# Mutations in an antibody Fv against an H-NS histone family protein

The target is an H-NS histone family protein from Comamonadaceae; the binder is an antibody Fv with a heavy chain (HC) and a light chain (LC), each numbered sequentially.

Target sequence: MAKELTLAELQAQIEELQNKAQAIIQAEKAGVIEGMKAQILQYGITASELGFKTSEAAKSAKASGAGKTATVPMYKNKDNEGETWHGGKGRLPLWLQAILKEIQKTKPEAGNPELKQWLDENGYKI

Starting HC and LC: VH: EVQLQQSGAELVKPGASVKLSCTASGFDITFWGLHWVKQRPEQGLEWIGRILARHDDTKYDPKFQGKATITADTSSNAAYLQLSSLTSEDTAVYFCARAFMGLPYWGQGTLVTVSS VL: DIVLTQSPASLAVSLGQRATISCRASESLYDDDYDRLHWYQQKPGQPPKLLIYRASTLESGIPTRFSGSGSRTDFTLTINPVEADDVATYYCQQDKTLPYAFGGGTKLEIK

In silico complex, binder last:
Amino acid sequence: MAKELTLAELQAQIEELQNKAQAIIQAEKAGVIEGMKAQILQYGITASELGFKTSEAAKSAKASGAGKTATVPMYKNKDNEGETWHGGKGRLPLWLQAILKEIQKTKPEAGNPELKQWLDENGYKI
Amino acid sequence: EVQLQQSGAELVKPGASVKLSCTASGFDITFWGLHWVKQRPEQGLEWIGRILARHDDTKYDPKFQGKATITADTSSNAAYLQLSSLTSEDTAVYFCARAFMGLPYWGQGTLVTVSS
Amino acid sequence: DIVLTQSPASLAVSLGQRATISCRASESLYDDDYDRLHWYQQKPGQPPKLLIYRASTLESGIPTRFSGSGSRTDFTLTINPVEADDVATYYCQQDKTLPYAFGGGTKLEIK
């Protein structure tokens, strides 16, 4: 009995390990980013050479360190105005993950294109 | 599993109003838009409008503005189409449909006959 | 408003042959990597049935003898081979720009 973990104890251990992994990723990420920045500067690598859009986003990033949000938000949560999304690549905000999961009940292969279509049809586009 | 159940046929006089219902099962009408489509006897399909029930947001084809009123009742999971000032041009089958990537789900339709 | 023009208005095809139905849009239906053009089959006394969405994607449960092609303003529904069960009216529909619109329909018959 005391030798075996309960379901609740196993779930707590899984959660703890997940938190530790996330902390390690965050701690290492800063160094990786600095190394990438150094190489980008050293070789004069442009955003377009890395596969990013070169227009306003690349120009803004190079001209200003303060302008991290060079992209304009394309979508806003109608139930919580502080939650926005620029419509680009990267991790989906949690409010969008919930919507995408609901879409996936009908279309399991649904991704960002289908999510954008739902947002447009439901009036979330700014 | 997804079903749209429409109300029964209506026989009405010119100048009257009628309210048609479409009750959804297997999905939440606050998440999926509901559309209304008209089909006159032996004629094509005409898009009337749609409602996004979560925020009570309606859009209409301009030619139905003033003729059609689309509402929803989220507690009964149903949408409604009200047609006013009926004329013989309003004699048609009226369908409700659920959107997303086209209109994959349709009700069976409600026949409205306007007769003097 | 976007106008969808279907041709022909009616079509008679022998069993086992190919039927080709055209839909032309008054402006491009391309939006976010997809053409927002859909095809429906309707038999008398029944609601329309979705066959193809986004110009070329077959809806679940629809036989592979139905296919869609085209892009932007010119779209085609192909039925090959035509079977007796395919006697119906076929509609294209756009949902890119409000108000949404249907084509005028194409009636398929067996000759």
């Amino acid at each position: 009995m005391a030798k075996e973990l309960t379901l609740a104890e196993l779930q707590a251990q899984i959660e703890e390990l997940q938190n530790k992994a996330q902390a390690i990723i965050q701690a290492e990420k800063a160094g990786v980013i600095e190394g990438m920045k150094a190489q980008i500067l050293q070789y004069g690598i442009t955003a377009s050479e890395l596969g990013f859009k070169t227009s306003e986003a690349a120009k803004s990033a190079k001209a200003s360190g303060a302008g991290k949000t060079a992209t304009v938000p394309m979508y806003k949560n109608k139930d919580n105005e502080g939650e926005t999304w620029h419509g680009g690549k990267g991790r989906l905000p949690l409010w969008l993950q919930a919507i995408l999961k609901e879409i996936q009940k009908t279309k399991p292969e649904a991704g960002n294109p289908e999510l954008k279509q739902w947002l447009d049809e439901n009036g979330y586009k700014i | 599993e997804v079903q749209l159940q429409q109300s029964g046929a209506e026989l009405v006089k010119p100048g009257a109003s009628v309210k048609l219902s479409c009750t959804a099962s297997g999905f939440d009408i606050t998440f999926w838009g509901l559309h209304w489509v008209k089909q006159r006897p032996e004629q094509g399909l005409e898009w009337i409008g749609r409602i996004l029930a979560r925020h009570d947001d309606t859009k209409y084809d301009p030619k139905f503005q003033g003729k059609a009123t689309i509402t929803a009742d989220t507690s009964s999971n149903a949408a409604y189409l009200q047609l006013s000032s009926l004329t013989s041009e309003d004699t048609a089958v009226y369908f409700c449909a659920r959107a997303f990537m086209g209109l994959p789900y349709w009700g069976q339709g409600t026949l409205v006959t306007v007769s003097s | 408003d976007i106008v969808l023009t279907q041709s022909p208005a009616s079509l008679a095809v022998s069993l086992g042959q190919r039927a080709t139905i055209s839909c032309r849009a008054s402006e491009s239906l391309y939006d976010d990597d997809y053409d927002r053009l859909h095809w429906y089959q309707q038999k008398p006394g029944q609601p329309p049935k979705l066959l193809i969405y986004r110009a070329s994607t077959l809806e679940s449960g629809i036989p592979t003898r139905f296919s869609g092609s085209g892009s932007r303003t010119d779209f085609t529904l192909t039925i090959n081979p035509v079977e007796a069960d395919d006697v119906a009216t076929y509609y294209c529909q756009q949902d890119k720009t409000l108000p949404y619109a249907f084509g005028g329909g194409t009636k398929l018959e067996i000759k």

The structures here are computed, and each verdict on a mutation rests on predicted interface quality, not on a measured affinity.

## Trial 1: HC p.Arg98Lys

The parent, meaning the best design so far, is at first the starting antibody. In its CDR-H3, HC Arg98 makes only marginal contact with target Thr106. The mutation to lysine keeps the positive charge.

It is predicted to be neutral, and the parent stays. HC Lys98 has no steady target contact, while HC His55 now meets target Tyr124 and LC Asp95 hydrogen-bonds to target Gln117. Probably little changes because the old side chain contributed little and its charge is kept.

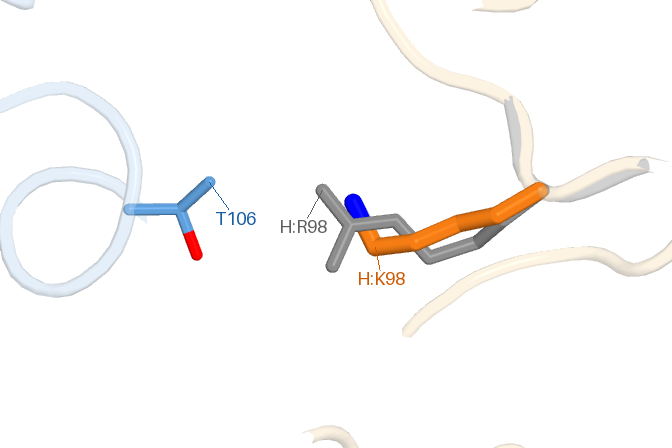
HC p.Arg98Lys near target Thr106, with the old side chain in gray, the new one in orange, the target residue in blue, and the old binder laid onto the new pose. Dashes in these pictures mark polar contacts in a single prediction; only those that persist from model to model count as bonds in the text.

## Trial 2: HC p.Arg54Thr with LC p.Tyr53Lys

HC Arg54, in CDR-H2, forms a salt bridge with target Asp79. LC Tyr53, a framework residue, lies at the fringe of target Lys107 and Glu109. One mutation removes a positive charge and the other adds one.

Predicted affinity falls, and the parent is retained. The model offers no dependable placement for either new side chain. Threonine cannot replace the lost charge pairing, and lysine may be repelled by Lys107, but the two effects cannot be separated.

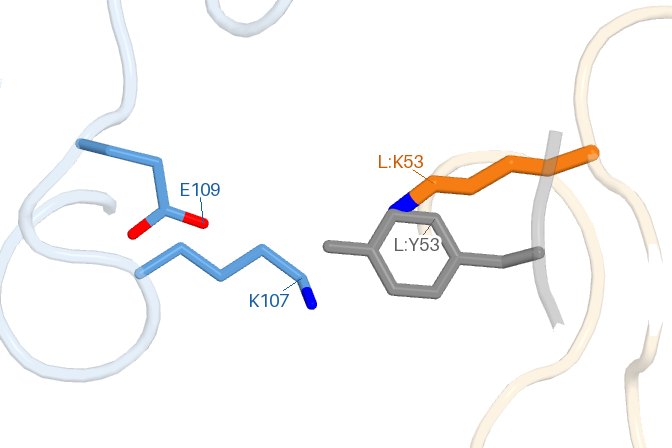
LC p.Tyr53Lys beside target Lys107 and Glu109.

## Trial 3: HC p.Tyr105Phe

HC Tyr105, in CDR-H3, just reaches target Thr106. Phenylalanine keeps the aromatic ring and drops the hydroxyl.

The change is computed to be neutral, so the parent stands. HC Phe105 has no lasting target contact. The hydroxyl was apparently not doing important work at this edge of the interface.

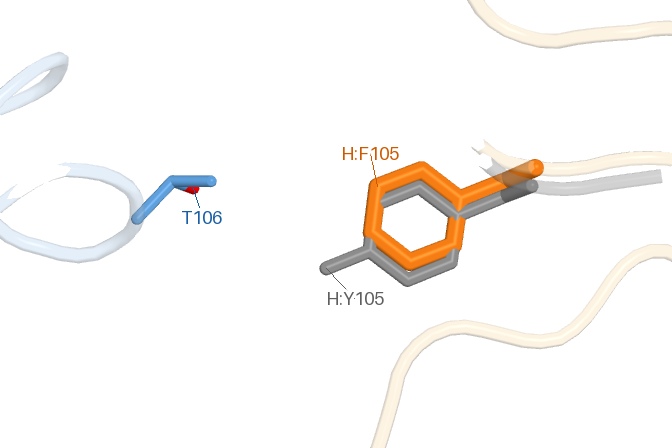
HC p.Tyr105Phe near target Thr106.

## Trial 4: HC p.Phe31Leu with HC p.Met101Arg

HC Phe31, in CDR-H1, sits against target Ile99, Glu102, Ile103 and Trp118, and its backbone hydrogen-bonds to Trp118. HC Met101, in CDR-H3, lies against target Lys107 and Glu114. The first mutation swaps an aromatic side chain for an aliphatic one; the second introduces a positive charge.

The modelled interaction gets much weaker, and neither mutation is carried forward. No reliable pose emerges for either residue. Loss of the ring and repulsion between the new arginine and Lys107 are both possible causes, which this pair cannot tell apart.

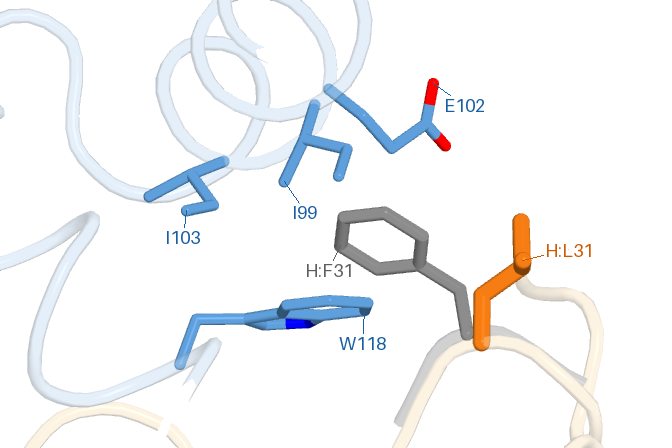
HC p.Phe31Leu with target Ile99, Glu102, Ile103 and Trp118, the variant laid onto the earlier design's pose.

## Trial 5: LC p.Tyr30Asp with LC p.Thr97Ser

LC Tyr30, in CDR-L1, and LC Thr97, in CDR-L3, both lack steady target contacts in the parent.

Together the mutations are predicted to be neutral, and the parent is unchanged. Neither new residue gains a lasting contact, although HC Met101 now also touches target Gln117. The likely reason is simply that both positions lie outside the working interface.

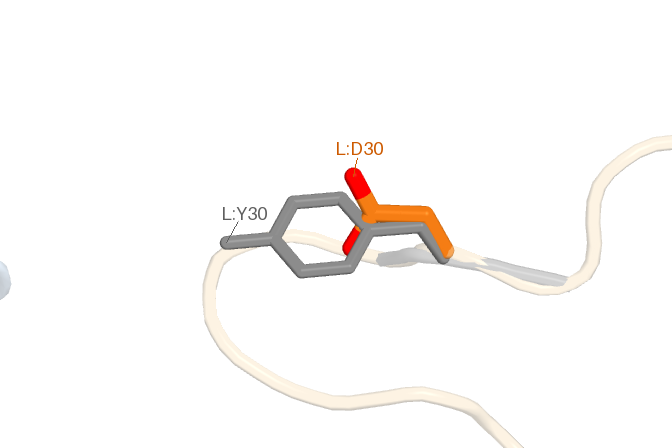
LC p.Tyr30Asp, with the old binder laid onto the new pose and no target residue close enough to be drawn.

## Trial 6: LC p.Asp32Asn with LC p.Arg36His

Both positions are in CDR-L1. LC Asp32 has no steady target contact, whereas LC Arg36 lies against target Gln117 and forms a salt bridge with target Glu121.

No clear change in affinity is predicted, and the parent remains. LC Asn32 gains a hydrogen bond to target Asp120; LC His36 keeps its Gln117 contact but loses the salt bridge. The new polar contact may offset the lost ionic one.

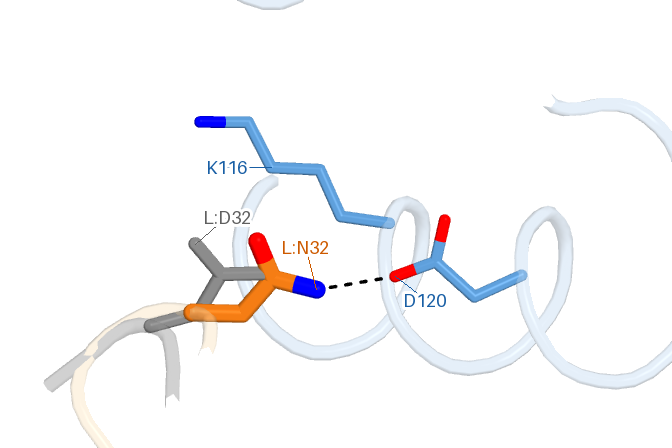
LC p.Asp32Asn near target Lys116 and Asp120.

## Trial 7: HC p.Met101Leu with LC p.Asp31Arg

HC Met101 still rests on target Lys107 and Glu114. LC Asp31, in CDR-L1, sits close to target Asp120, so two negative charges face each other. Here one hydrophobic residue replaces another, and an acid becomes a base.

The pair is expected to help, plainly, and both mutations enter the new parent. LC Arg31 forms a salt bridge with Asp120. HC Leu101 keeps Lys107 but not Glu114, and HC Trp32 loses its contact with target Thr106. Turning repulsion into attraction is a plausible reason, though the trial does not isolate it.

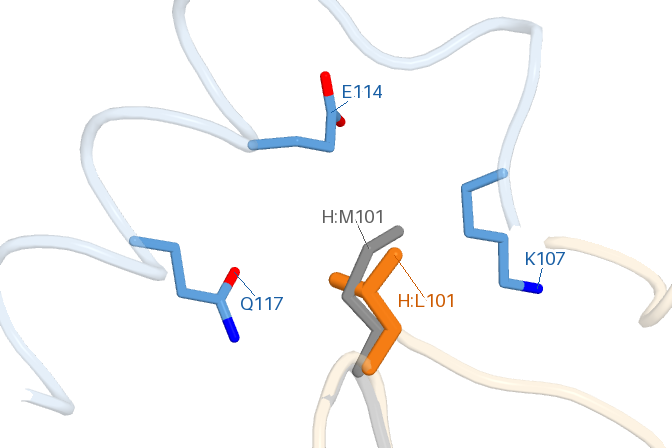
HC p.Met101Leu with target Lys107, Glu114 and Gln117, the old binder laid onto the new pose.

## Trial 8: HC p.His55Glu with HC p.Phe100Tyr

HC His55, in CDR-H2, rests on target Lys78. HC Phe100, in CDR-H3, contacts target Ile103, Glu114, Gln117 and Trp118. The mutations add an acid at one site and a hydroxyl at the other.

This pair is computed to be strongly unfavorable, and the parent is kept. Neither new side chain can be placed with confidence. An acid opposite Lys78 might look attractive on charge alone, so the contacts do not explain the size of the fall or which mutation causes it.

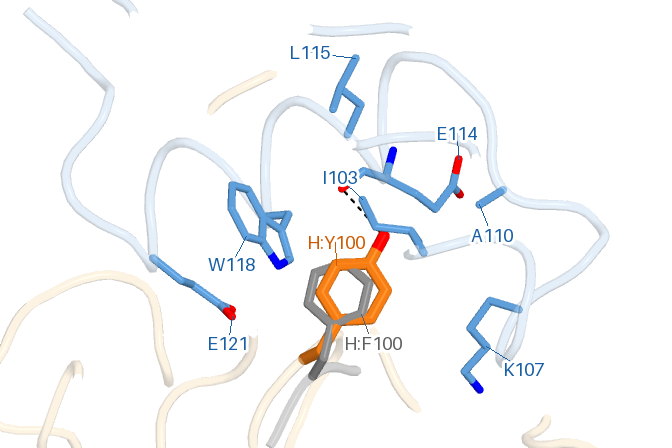
HC p.Phe100Tyr with nearby target residues including Ile103, Glu114 and Trp118.

## Trial 9: HC p.Phe100Lys with LC p.Arg54Asn

HC Phe100 has the same four target contacts as before. LC Arg54, in CDR-L2, forms a salt bridge with target Glu114 and hydrogen-bonds to target Gln117. The mutations put a charge in place of a ring and remove a charge from the light chain.

Predicted affinity drops sharply; the parent survives. The model settles on no trustworthy position for either replacement. Lysine is a poor substitute for an aromatic ring beside Ile103 and Trp118, and asparagine cannot form the salt bridge, so either loss may contribute.

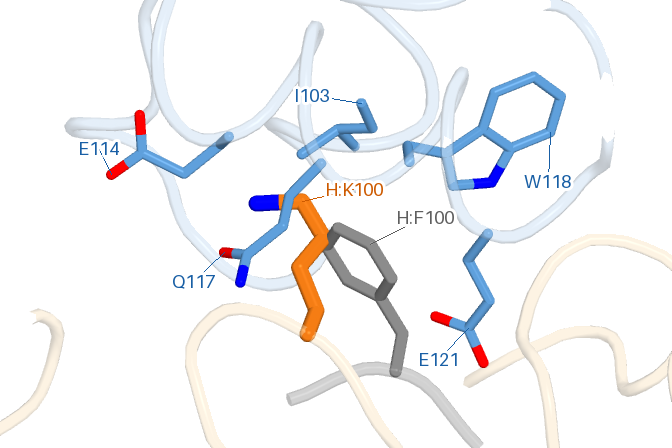
HC p.Phe100Lys with target Ile103, Glu114, Gln117, Trp118 and Glu121.

## Trial 10: HC p.Leu52Tyr

HC Leu52, in CDR-H2, lies against target Asn122. Tyrosine is larger and adds both a ring and a hydroxyl.

The single mutation is predicted to be neutral, and the parent is not replaced. HC Tyr52 keeps Asn122, adds contacts with target Trp118 and Tyr124, and hydrogen-bonds to Tyr124. Why these extra contacts bring no predicted gain is not evident from the model.

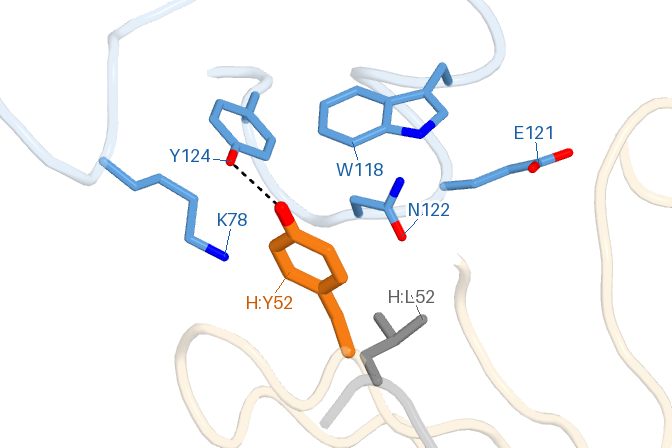
HC p.Leu52Tyr with target Trp118, Asn122 and Tyr124 among the residues drawn.

## Trial 11: HC p.Phe100Trp with LC p.Asp32Ser

HC Phe100 again touches Ile103, Glu114, Gln117 and Trp118 of the target. LC Asp32 now sits near target Asp120, an unfavorable pairing of like charges. The ring grows at one site, and a charge disappears at the other.

The modelled interaction is about as strong as before, so the parent holds. HC Trp100 keeps all four contacts, adds Thr106 and Lys107, and gains hydrogen bonds involving Glu114 and Glu121. LC Ser32 hydrogen-bonds to Asp120. Against this, HC Arg98 loses a hydrogen bond to Thr106, and LC Arg31 comes close to target Lys125, a like charge that may cancel some of the benefit.

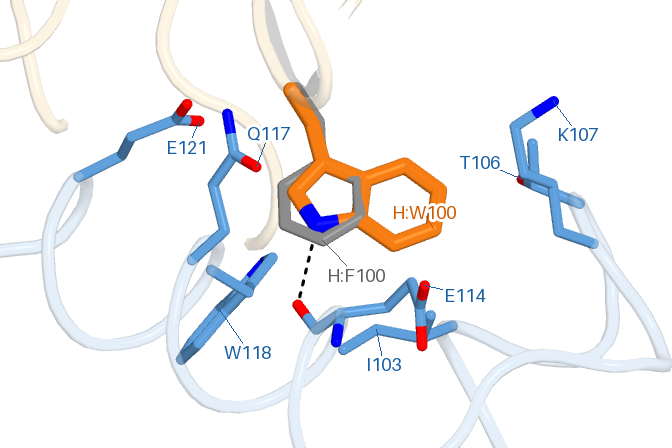
HC p.Phe100Trp with target residues including Ile103, Glu114, Gln117 and Trp118, the old binder laid onto the new pose.

## Trial 12: HC p.Phe31Val with HC p.His55Ser

HC Phe31 contacts target Ile99, Glu102, Ile103 and Trp118, with a backbone hydrogen bond to Trp118. HC His55 rests on target Lys78. Both replacements are smaller.

The pair is expected to hurt, and the parent is retained. HC Val31 keeps the backbone bond and touches only Trp118, while HC Ser55 scarcely reaches Lys78. HC Trp32 picks up Glu102. Lost contact area is the likely reason, with the share of each mutation unresolved.

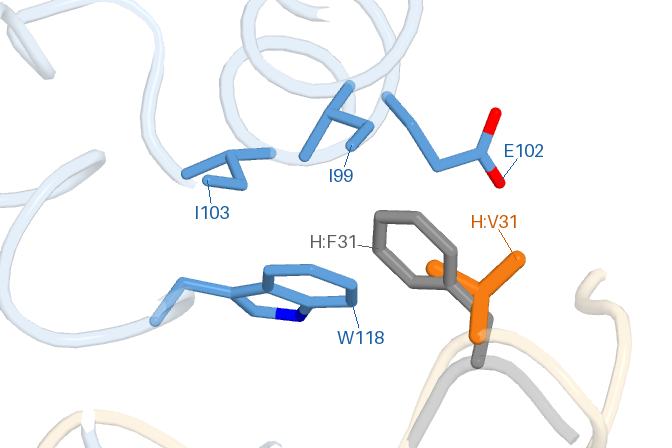
HC p.Phe31Val with target Ile99, Glu102, Ile103 and Trp118.

## Trial 13: HC p.Phe31Leu with LC p.Arg54Lys

HC Phe31 has the contacts just described, and LC Arg54 pairs with Glu114 and hydrogen-bonds to Gln117. Leucine is hydrophobic but not aromatic; lysine retains the positive charge.

Predicted affinity falls steeply, and neither mutation is kept. HC Leu31 holds only Glu102 and the backbone bond to Trp118. LC Lys54 preserves the salt bridge but not the hydrogen bond, which LC Arg36 now makes to Gln117 instead. HC Arg98 also loses its bond to Thr106. The missing aromatic contacts may matter most, but the paired test cannot prove it.

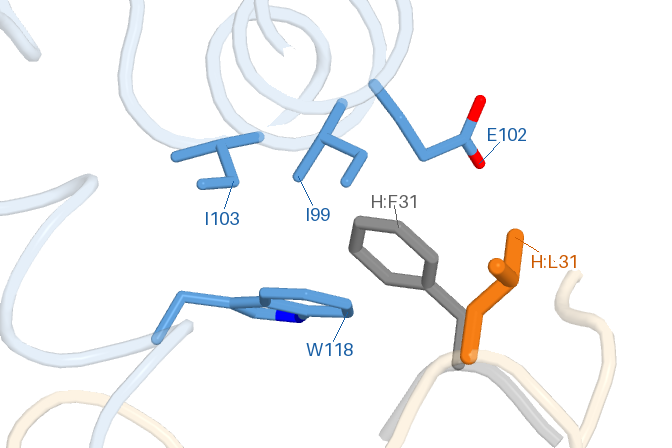
HC p.Phe31Leu with target Ile99, Glu102, Ile103 and Trp118.

## Trial 14: HC p.Arg54Trp with LC p.Arg36Ser

HC Arg54 forms its salt bridge with target Asp79, and LC Arg36 touches Gln117 while pairing with Glu121. Both mutations remove a positive charge.

The combination is predicted to be highly deleterious, leaving the parent in place. The new residues have no clear modelled position. Losing two charge pairings with acidic target residues is a reasonable explanation, but not a divisible one.

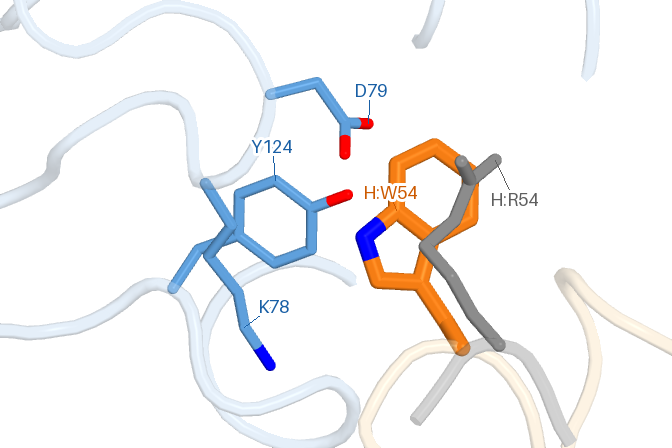
HC p.Arg54Trp near target Lys78, Asp79 and Tyr124, the variant laid onto the earlier design's pose.

## Trial 15: HC p.Trp32Tyr

HC Trp32, in CDR-H1, lies against target Ile103 and Trp118. Tyrosine is a smaller aromatic residue with a hydroxyl.

The mutation is computed to be favorable by a plain margin and becomes part of the parent. HC Tyr32 keeps Trp118 but gives up Ile103, and HC Arg98 loses its hydrogen bond to Thr106. LC Tyr53 gains contact with Lys107. The contact changes do not clearly account for the improvement.

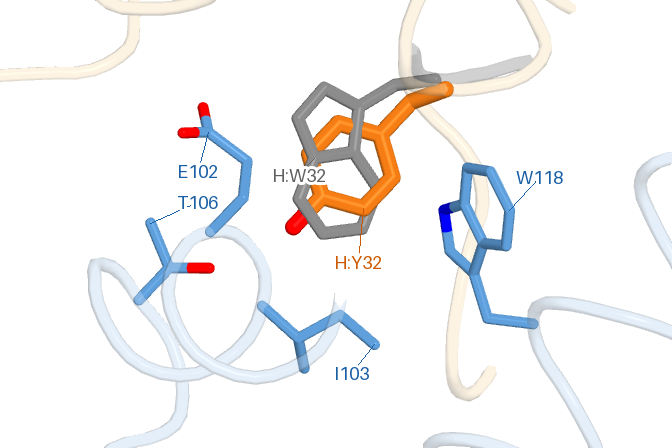
HC p.Trp32Tyr with target Glu102, Ile103, Thr106 and Trp118.

## Trial 16: LC p.Arg36Gln with LC p.Asp95Ser

LC Arg36 touches Gln117 and pairs with Glu121. LC Asp95, in CDR-L3, sits near that same Glu121 with a like charge. One mutation removes a favorable charge, the other an unfavorable one.

The modelled interaction gets plainly stronger, and both mutations are adopted. LC Gln36 hydrogen-bonds to Gln117, and LC Ser95 lies only at the edge of Glu121. LC Arg31 now bridges to Glu121, and LC Asp32 touches Asp120. Relief of repulsion at Glu121 is a likely contributor, though the two mutations are not separated.

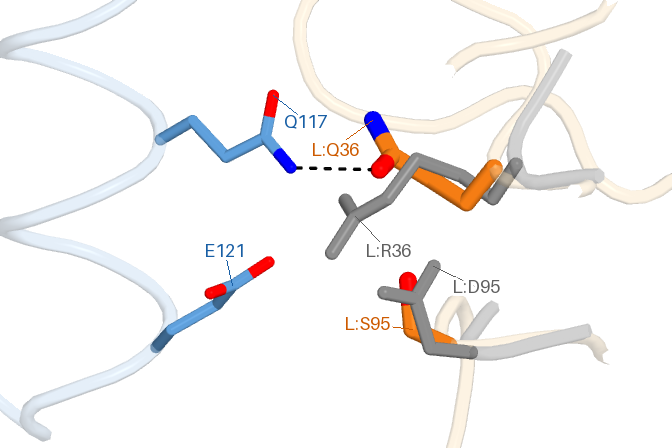
LC p.Arg36Gln and LC p.Asp95Ser with target Gln117 and Glu121.

## The final design

The last parent is the overall best. It carries HC p.Trp32Tyr, HC p.Met101Leu, LC p.Asp31Arg, LC p.Arg36Gln and LC p.Asp95Ser, and is predicted to be far better than the start, with moderate confidence in its modelled interface.

Final HC and LC: VH: EVQLQQSGAELVKPGASVKLSCTASGFDITFYGLHWVKQRPEQGLEWIGRILARHDDTKYDPKFQGKATITADTSSNAAYLQLSSLTSEDTAVYFCARAFLGLPYWGQGTLVTVSS VL: DIVLTQSPASLAVSLGQRATISCRASESLYRDDYDQLHWYQQKPGQPPKLLIYRASTLESGIPTRFSGSGSRTDFTLTINPVEADDVATYYCQQSKTLPYAFGGGTKLEIK

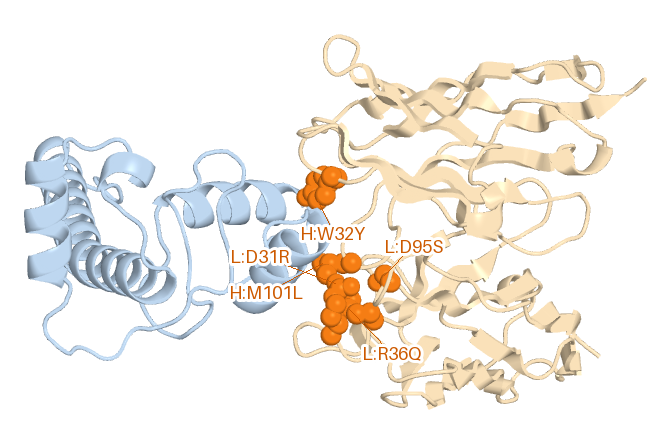
The whole final complex, with the target in pale blue, the binder in pale orange, and the side chains that differ from the start as orange spheres.

## What this target wants from a binder

The predictions favor an aromatic heavy-chain core against target Ile103 and Trp118. At HC 31, phenylalanine is the safest choice: leucine and valine both accompany losses, though always with a second mutation. At HC 100, phenylalanine and tryptophan appear acceptable, while tyrosine and lysine occur only in pairs that fall sharply. Tyrosine is favored over tryptophan at HC 32, the clearest single-mutation gain. HC 101 seems to suit a hydrophobic side chain beside Lys107.

Around this core, the target's acidic residues favor well-placed positive charge: HC Arg54 for Asp79, LC Arg54 for Glu114, and LC Arg31 for Asp120 and Glu121. Replacing either Arg54 accompanies a loss, again only in paired tests. LC 36 is more flexible, since histidine and glutamine both keep contact with Gln117 in pairs that hold or gain.

What to avoid is acid facing acid, as at LC 31 and LC 95 in the start, although LC Asp32 is tolerated and in the final model also pairs with Lys125. Shrinking the aromatic core or stripping the arginines is also disfavored. Extra contacts alone are no guarantee, as HC p.Leu52Tyr shows.